Q: The target is immunity protein 51 of a polymorphic toxin system, from Chryseobacterium.

Target sequence: MGIILNNNVVWGPKKAISEAFFEDISYIIKDKKDYDILQLEIDKSIFYYTWTLDYRNKSLSDLLLFSSLVDMLIEKFDEIYEDRLNENIIQVYKSSISDLRNILIKSIENY

Starting nanobody, numbered sequentially along the chain: DVQLVESGGGLVQPGGSLRLSCAASGRTISDDYMGWFRQAPGKEREFVVAISWTGRTNDAVSLEGRFTISRDNAKNTVYLQINSLRPEDTAVYYCASGPPLGALLEFFPQYYDYWGQGTLVTVSS

Folding the sequences together gives this model.
């Protein structure tokens, strides 16, 4: 479960966080035309309970688009989870997204 | 005004089944996170089951899959199917509606913006 990048770098948080991540990013890009193909991939992964996106054979532009989506979630995170930021699972989730962003940056730099 | 109105509660025998309804008015719930909670006398309100805007469901593990949520967007209504009823299921059941974002918050009553008045389910032989 998670995000697979080149050189088999994997972001694989626990099930609850993976499911929440896919649900949250699916909603964030709802009705954003630039994300239509990515929307389909995300929603398909939710529908089939795979909770996985595989970027090992994707273009740099695909990777940059996904990175922009992760940035949107980071920017909106405290607003979404506002009064519950002190909950342990929310802190773990926030930290996990930060880890994802860091490995995405490295993957983009090494493309 | 937004209203959630639960119905279908009543007295049932152990082992029986019951279907609760939650009719919404004043807003369309098709994009909402919808949840069912319950509160037994002297206990805190507890999470039962929720359905996301994508239709994904998540139920309390302790309830052993006996509780199923469904949504009928044409009727702006959610349902709670309760099977294999037990005396410990006796509670007031509440329907709740919250925003589609913040999926990890589904377990917390504070996540939900709108609440029904509740419907009483009593399980006795």

All structures and effects on binding here come from a model's predictions of the interface, not from measurement.

Q: What does Gly102Arg do in the nanobody's CDR3?

A: The variant ranks about level with the starting design, which remains the template, the design each new variant is built on and compared with. Gly102 hydrogen-bonds through its backbone to the target's Asp24. Arginine could in principle pair with that acid, but the variant has no reliable modelled pose to show it.

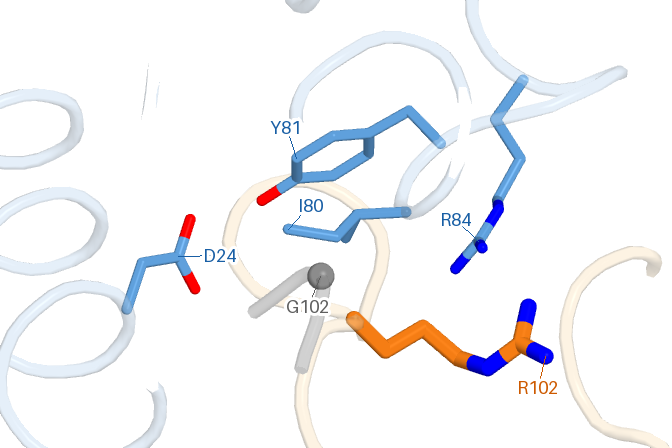
Gly102Arg near the target's Asp24, Ile80, Tyr81 and Arg84, with the old residue gray, the new one orange and target residues blue. Throughout, dashed lines are the polar contacts of just the one model drawn; the text follows the consensus of the predictions, so the two can differ.

Q: What about Pro100Leu with Leu105Ile?

A: Predicted binding is weaker. In the template, Pro100 rests against the target's Tyr27, and Leu105 against its Tyr81, Arg84 and Ile90. Both replacements are hydrophobic, so loop shape may matter more than oiliness, though the new contacts are uncertain.

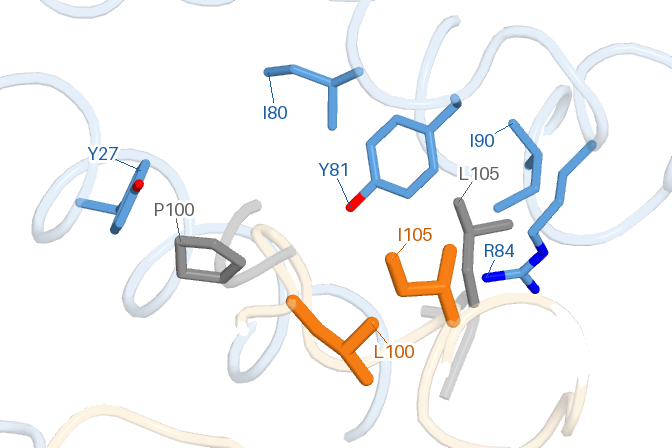
Pro100Leu and Leu105Ile with the target's Tyr27, Tyr81, Arg84 and Ile90.

Q: And Asp31Arg in CDR1, together with Leu104Trp?

A: This pair underperforms in silico. Asp31 forms a salt bridge with the target's Lys30, while Leu104 sits among its Ala16, Ala20, Ile89, Ile90 and Tyr93. Arginine could repel the lysine and tryptophan could overfill the hydrophobic patch, but no dependable pose supports either explanation.

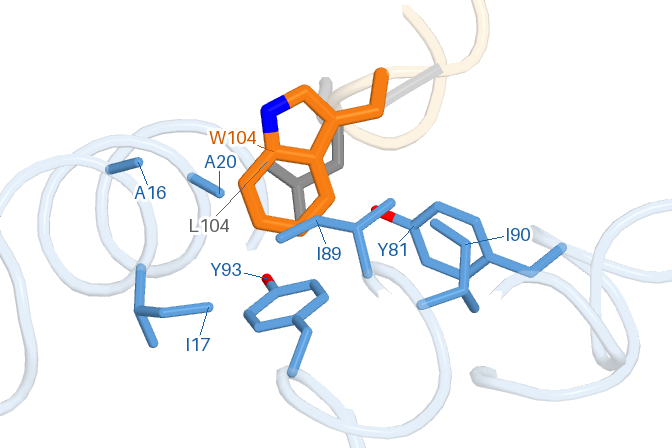
Leu104Trp beside the target's Ala16, Ala20, Ile89, Ile90 and Tyr93.

Q: How do Ala103Tyr and Leu105Tyr fare?

A: They rank lower. Ala103 lies against the target's Ala20, with backbone hydrogen bonds to its Asp24 and Tyr81. Large rings here and in place of Leu105 may crowd that close approach, although their placement is unresolved.

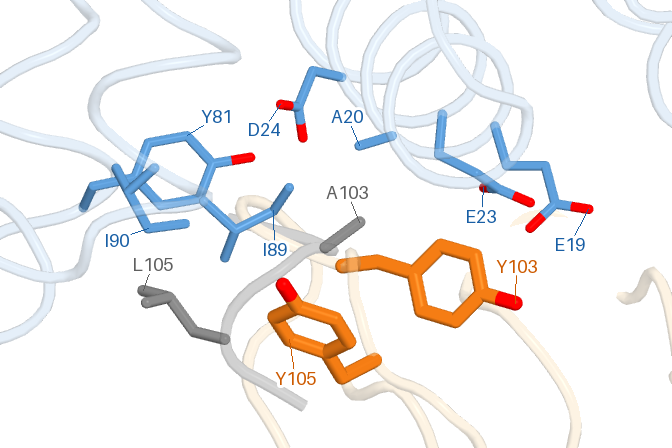
Ala103Tyr and Leu105Tyr near the target's Ala20, Asp24, Tyr81 and Ile90.

Q: What happens with Gly102Pro and Leu105Ser?

A: The combination is expected to reduce affinity. Proline lacks the backbone NH that glycine can offer the target's Asp24, and serine gives up most of leucine's nonpolar surface. Either could matter, and the model cannot settle on a binding arrangement.

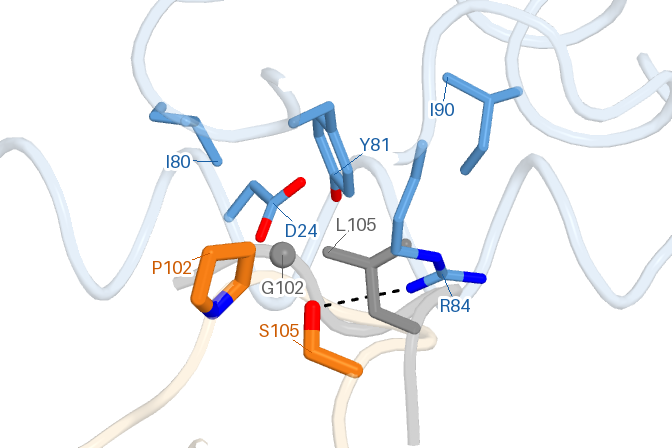
Gly102Pro and Leu105Ser with the target's Asp24, Tyr81, Arg84 and Ile90.

Q: In CDR2, what comes of Ser52Asp with Thr54Ile?

A: The variant falls below the template in the ranking. Both original residues hydrogen-bond to the target's Glu23. The new geometry is uncertain, but aspartate would bring like charge toward that glutamate, and isoleucine has no hydroxyl to offer it.

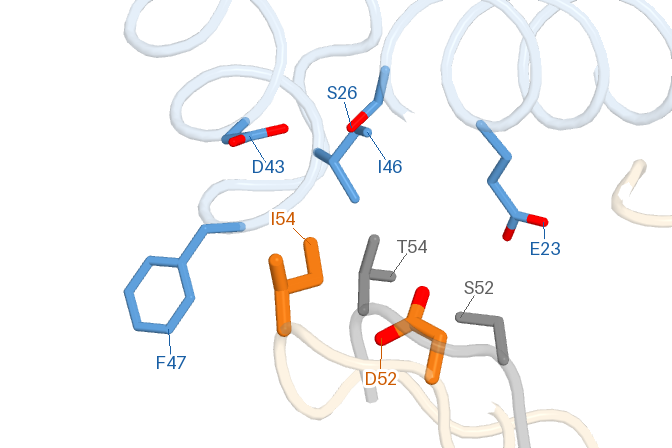
Ser52Asp and Thr54Ile near the target's Glu23, Ser26 and Ile46.

Q: What does Leu101Ile do alone?

A: Predicted binding is essentially unchanged. Leucine touches the target's Asp24, Tyr27 and Ile80; isoleucine keeps these contacts and also reaches Ile28. The site seems to accept either shape, and the template keeps leucine.

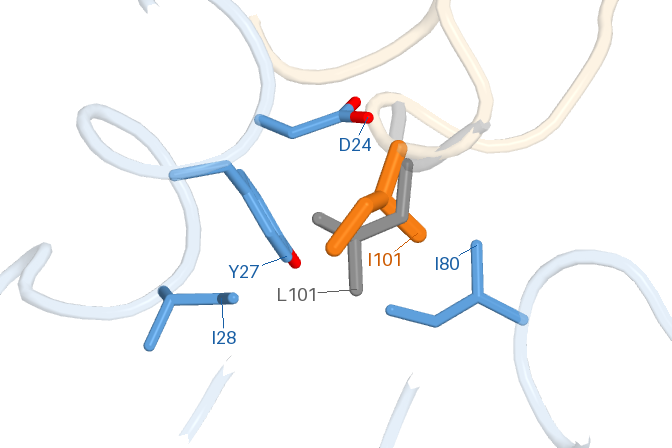
Leu101Ile among the target's Asp24, Tyr27, Ile28 and Ile80.

Q: And Gly102Tyr with Leu105Phe?

A: Together they underperform in silico, without a trustworthy pose. Rings replace the glycine beside the target's Asp24 and the leucine against its Tyr81 and Ile90. Since arginine at 102 leaves the ranking level, bulk at that position alone is a doubtful explanation.

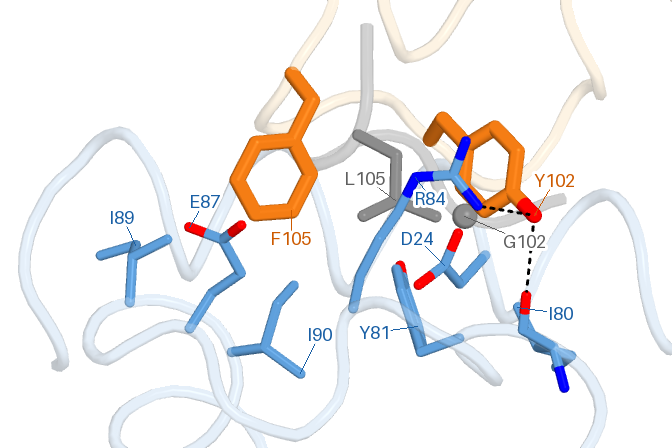
Gly102Tyr and Leu105Phe near the target's Asp24, Tyr81, Arg84 and Ile90.

Q: How does Asp31Asn with Leu104Asn compare?

A: It ranks lower. Asn31 lacks the charge that pairs with the target's Lys30, and Asn104 would bring a polar amide to the hydrophobic patch around its Ala20 and Ile90. Both are plausible costs, inferred from the template because the variant's contacts are unclear.

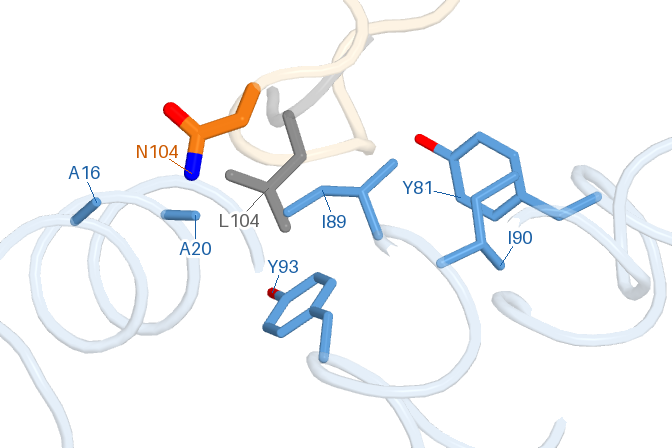
Leu104Asn with the target's Ala16, Ala20, Ile89, Ile90 and Tyr93.

Q: What is the effect of Arg56Thr in CDR2?

A: Little change in affinity is expected, and the template stays. Arg56 lies against the target's Trp51 and Glu19 and forms a salt bridge with the latter. Threonine's position is uncertain, but it cannot make that bridge, which suggests the charge pair is dispensable.

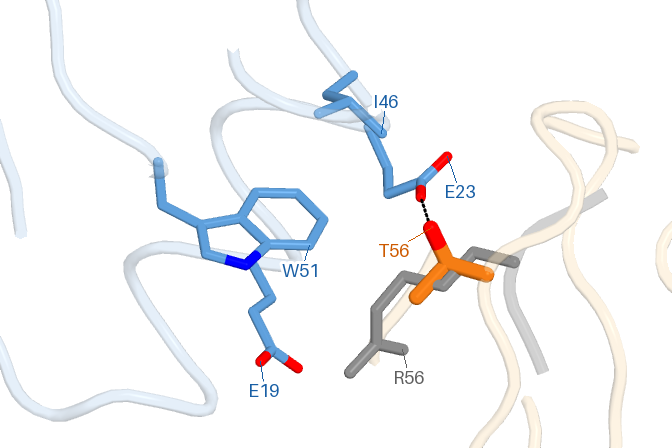
Arg56Thr near the target's Glu19, Glu23 and Trp51.

Q: And Pro100Asp by itself?

A: Predicted binding weakens. Proline offers the target's Tyr27 a nonpolar ring and restrains the binder's backbone. Aspartate does neither, which may explain the drop, though no convincing pose emerges.

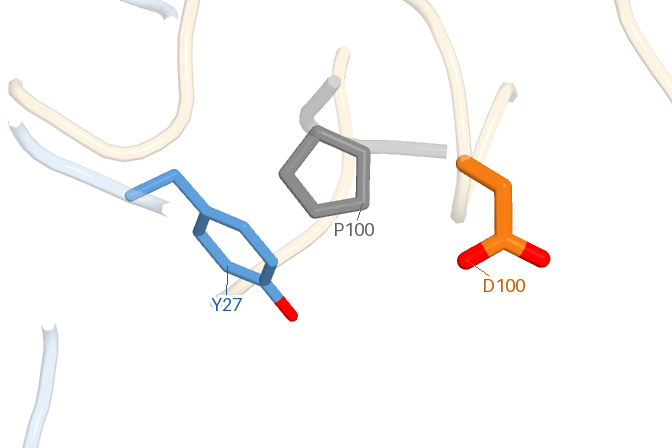
Pro100Asp laid onto the template's pose, beside the target's Tyr27.

Q: What about Arg56Leu with Leu105Ile?

A: The pair ranks below the template, and its contacts cannot be assigned reliably. Leu56 gives up the bridge to the target's Glu19, but so does threonine without evident cost. Suspicion falls partly on Ile105, shared with an earlier lower-ranking pair, although it is never tested alone.

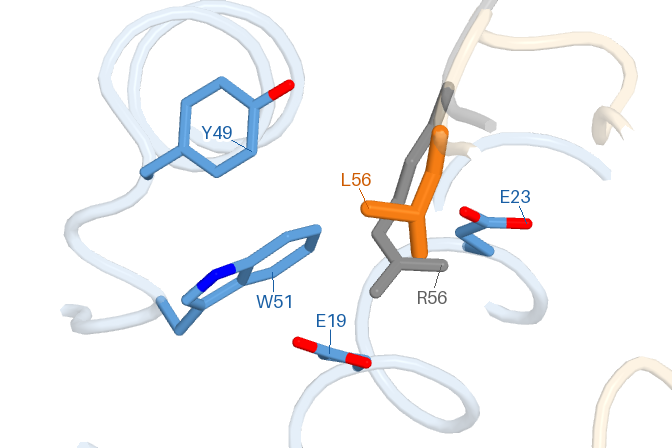
Arg56Leu with the target's Glu19, Glu23, Tyr49 and Trp51.

Q: What do Arg56Asn and Gln110Glu do?

A: They rank higher, and this variant becomes the template. Asn56 keeps contact with the target's Trp51 but loses Glu19. In CDR3, Gln110's backbone hydrogen bond to the target's Arg84 gives way to a salt bridge from Glu110. The binder's Leu101 also gains contact with Ile28, and its Phe108 with Arg84. The new charge pairing may help, but the two mutations' contributions cannot be separated.

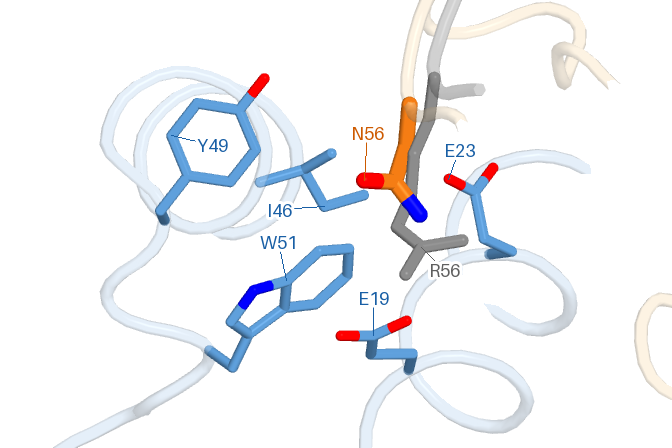
Arg56Asn near the target's Glu19, Glu23 and Trp51.

Q: What follows from Tyr111Phe in CDR3?

A: Predicted binding is far stronger, and the template now takes on Phe111. Neither ring makes steady contact with the target in this comparison, although the binder's Asn56 gains a hydrogen bond to the target's Glu23. The contacts do not readily explain so large a gain; removing the hydroxyl may change how CDR3 settles.

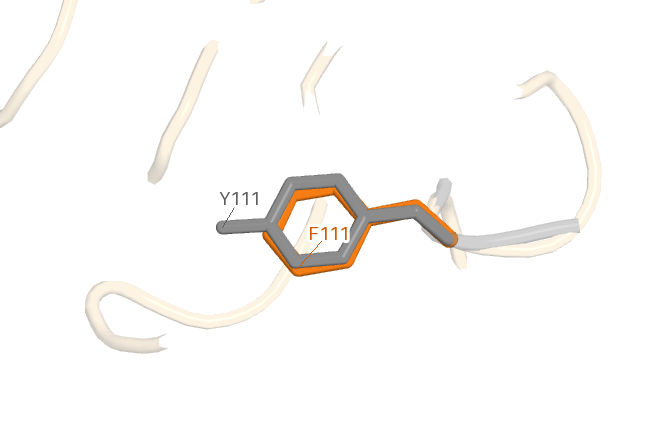
Tyr111Phe, with no target residue close enough to be drawn.

Q: And restoring arginine with Asn56Arg?

A: That is expected to reduce affinity, so Asn56 stays. Asparagine hydrogen-bonds to the target's Glu23 and touches Trp51. Arginine keeps the Trp51 contact and forms salt bridges with Glu19 and Glu23, so the contacts alone do not explain the loss. Exposed charge pairs may not repay the cost of restraining a long side chain and shedding its water.

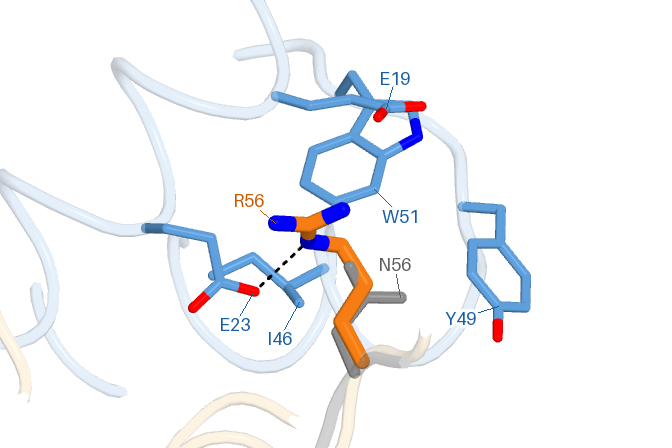
Asn56Arg with the target's Glu19, Glu23 and Trp51.

Q: How do Pro100Ile and Leu101Ser fare?

A: They rank far lower. Ile100 loses proline's steady contact with the target's Tyr27, and Ser101 only grazes Asp24, Tyr27 and Ile80, where leucine fits closely. The binder's Asp31 also loses Tyr27 and Lys30, salt bridge included. New contacts from Asn56 to the target's Glu19 and from Leu104 to its Tyr81 apparently cannot offset this loosening around Tyr27.

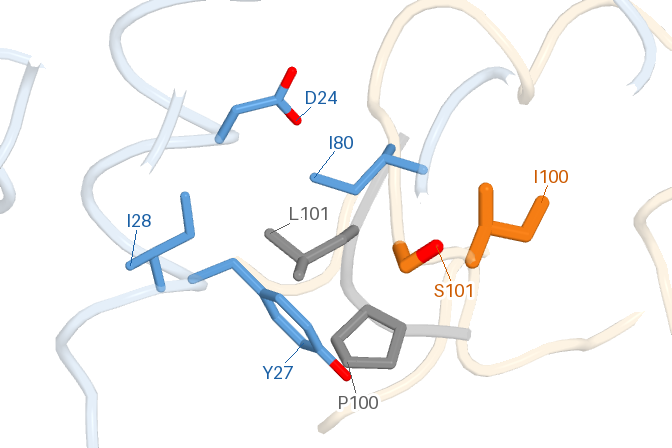
Pro100Ile and Leu101Ser beside the target's Asp24, Tyr27, Ile28 and Ile80.

Q: What about Asp31Gly with Leu104Pro?

A: The variant underperforms by a wide margin in silico and has no well-defined pose. Glycine removes the side chain that meets the target's Tyr27 and Lys30. Proline may bend CDR3 and fail to fill leucine's place against the target's Ala16, Ala20, Ile90 and Tyr93.

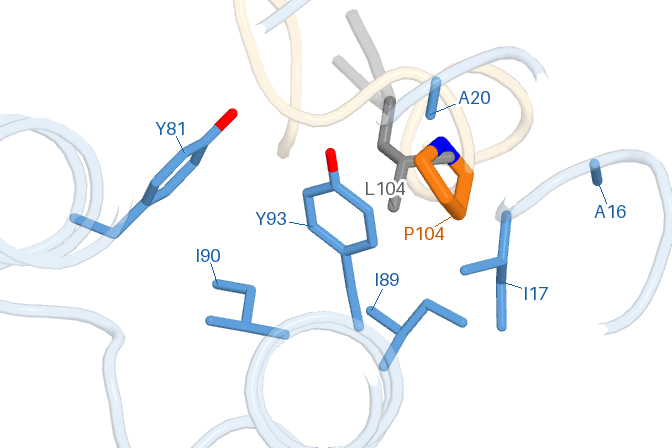
Leu104Pro near the target's Ala16, Ala20, Ile90 and Tyr93.

Q: And Leu104Ile with Phe108Tyr?

A: These are expected to enhance affinity, and both enter the template. Ile104 keeps the target's Ala16, Ala20 and Tyr93, and trades Ile90 for Ile17, Tyr81 and Ile89, while the binder's Leu105 picks up Ile90. Tyr108 lies against the target's Leu85, Glu87 and Ile89, whereas phenylalanine touches Arg84. The binder loses Ala103's backbone hydrogen bond to Tyr81 and Glu110's salt bridge to Arg84. Broader hydrophobic contact plausibly outweighs those losses, though neither mutation can be credited alone.

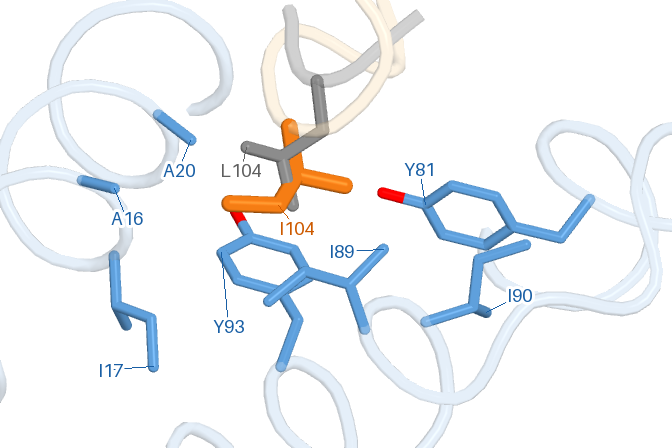
Leu104Ile among the target's Ala16, Ile17, Ala20, Tyr81, Ile89 and Tyr93.

Q: What happens with Trp53His in CDR2 and Pro100Thr?

A: Predicted binding is much weaker. Tryptophan spans the target's Ser26, Tyr27 and Lys30, while the smaller histidine misses Lys30. Thr100 only brushes Tyr27, Ile80 and Tyr81. The binder's Leu101 loses Ile28 while gaining Lys76 and a backbone hydrogen bond to Tyr81; its Asp31 loses Tyr27, and its Ile104 loses Tyr81. The fit around the target's Tyr27 again seems to suffer, with either mutation possibly responsible.

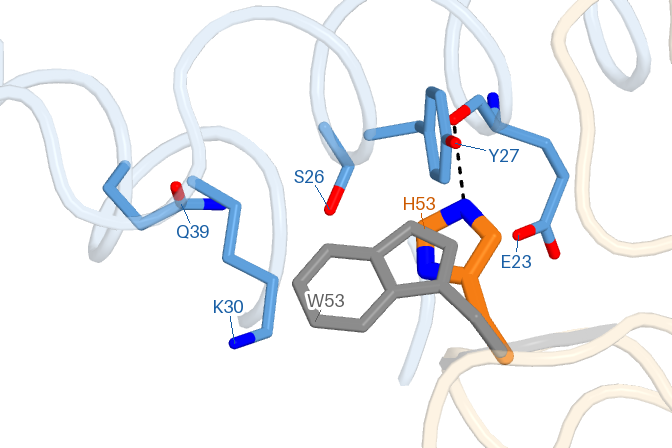
Trp53His beside the target's Ser26, Tyr27 and Lys30.

Q: Which design ranks highest overall?

A: The template carrying Arg56Asn, Leu104Ile, Phe108Tyr, Gln110Glu and Tyr111Phe. It ranks far above the start, with a confidently predicted interface.

Its sequence is: DVQLVESGGGLVQPGGSLRLSCAASGRTISDDYMGWFRQAPGKEREFVVAISWTGNTNDAVSLEGRFTISRDNAKNTVYLQINSLRPEDTAVYYCASGPPLGAILEFYPEFYDYWGQGTLVTVSS

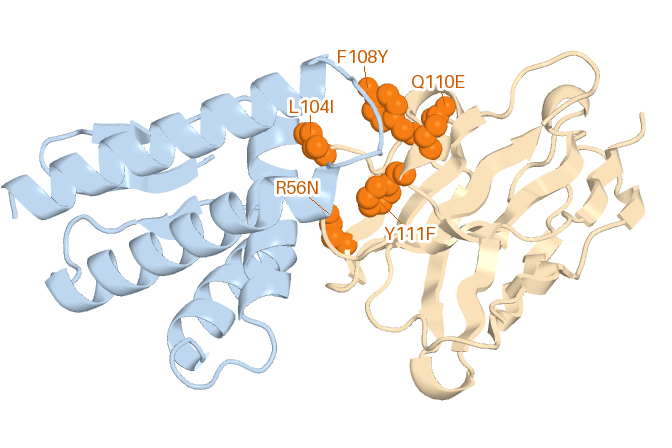
The final complex, with the target pale blue, the binder pale orange and side chains that differ from the start as orange spheres.

Q: What does this target want from a binder?

A: The predictions favor a CDR3 that fits closely against the target's helices: proline at 100 against Tyr27, leucine or isoleucine at 101 near Ile28 and Ile80, and small residues at 102 and 103 whose backbone reaches Asp24, though arginine at 102 ranks level. The binder's Ile104 and Leu105 cover the hydrophobic patch formed by Ala16, Ala20, Tyr81, Ile89, Ile90 and Tyr93, and its Tyr108 extends that coverage to Leu85.

Phenylalanine is strongly favored over tyrosine at 111, for reasons that remain unclear. In the final model its backbone hydrogen-bonds to the target's Arg84, which also pairs with the binder's Asp113, while Glu110 rests against the target's Leu85.

Outside CDR3, the favored design offers the target's Glu23 neutral hydrogen-bonding side chains at 52, 54 and 56, lays Trp53 along Tyr27 and Lys30, and pairs Asp31 with that lysine.

The predictions disfavor replacing Pro100 and restoring arginine at 56. With less certainty, because the mutations come in pairs, they also disfavor shrinking Trp53 or Leu101, removing the acid at 31, altering the hydroxyl residues at 52 and 54, replacing Leu105, and putting tyrosine at 103 or tryptophan, asparagine or proline at 104.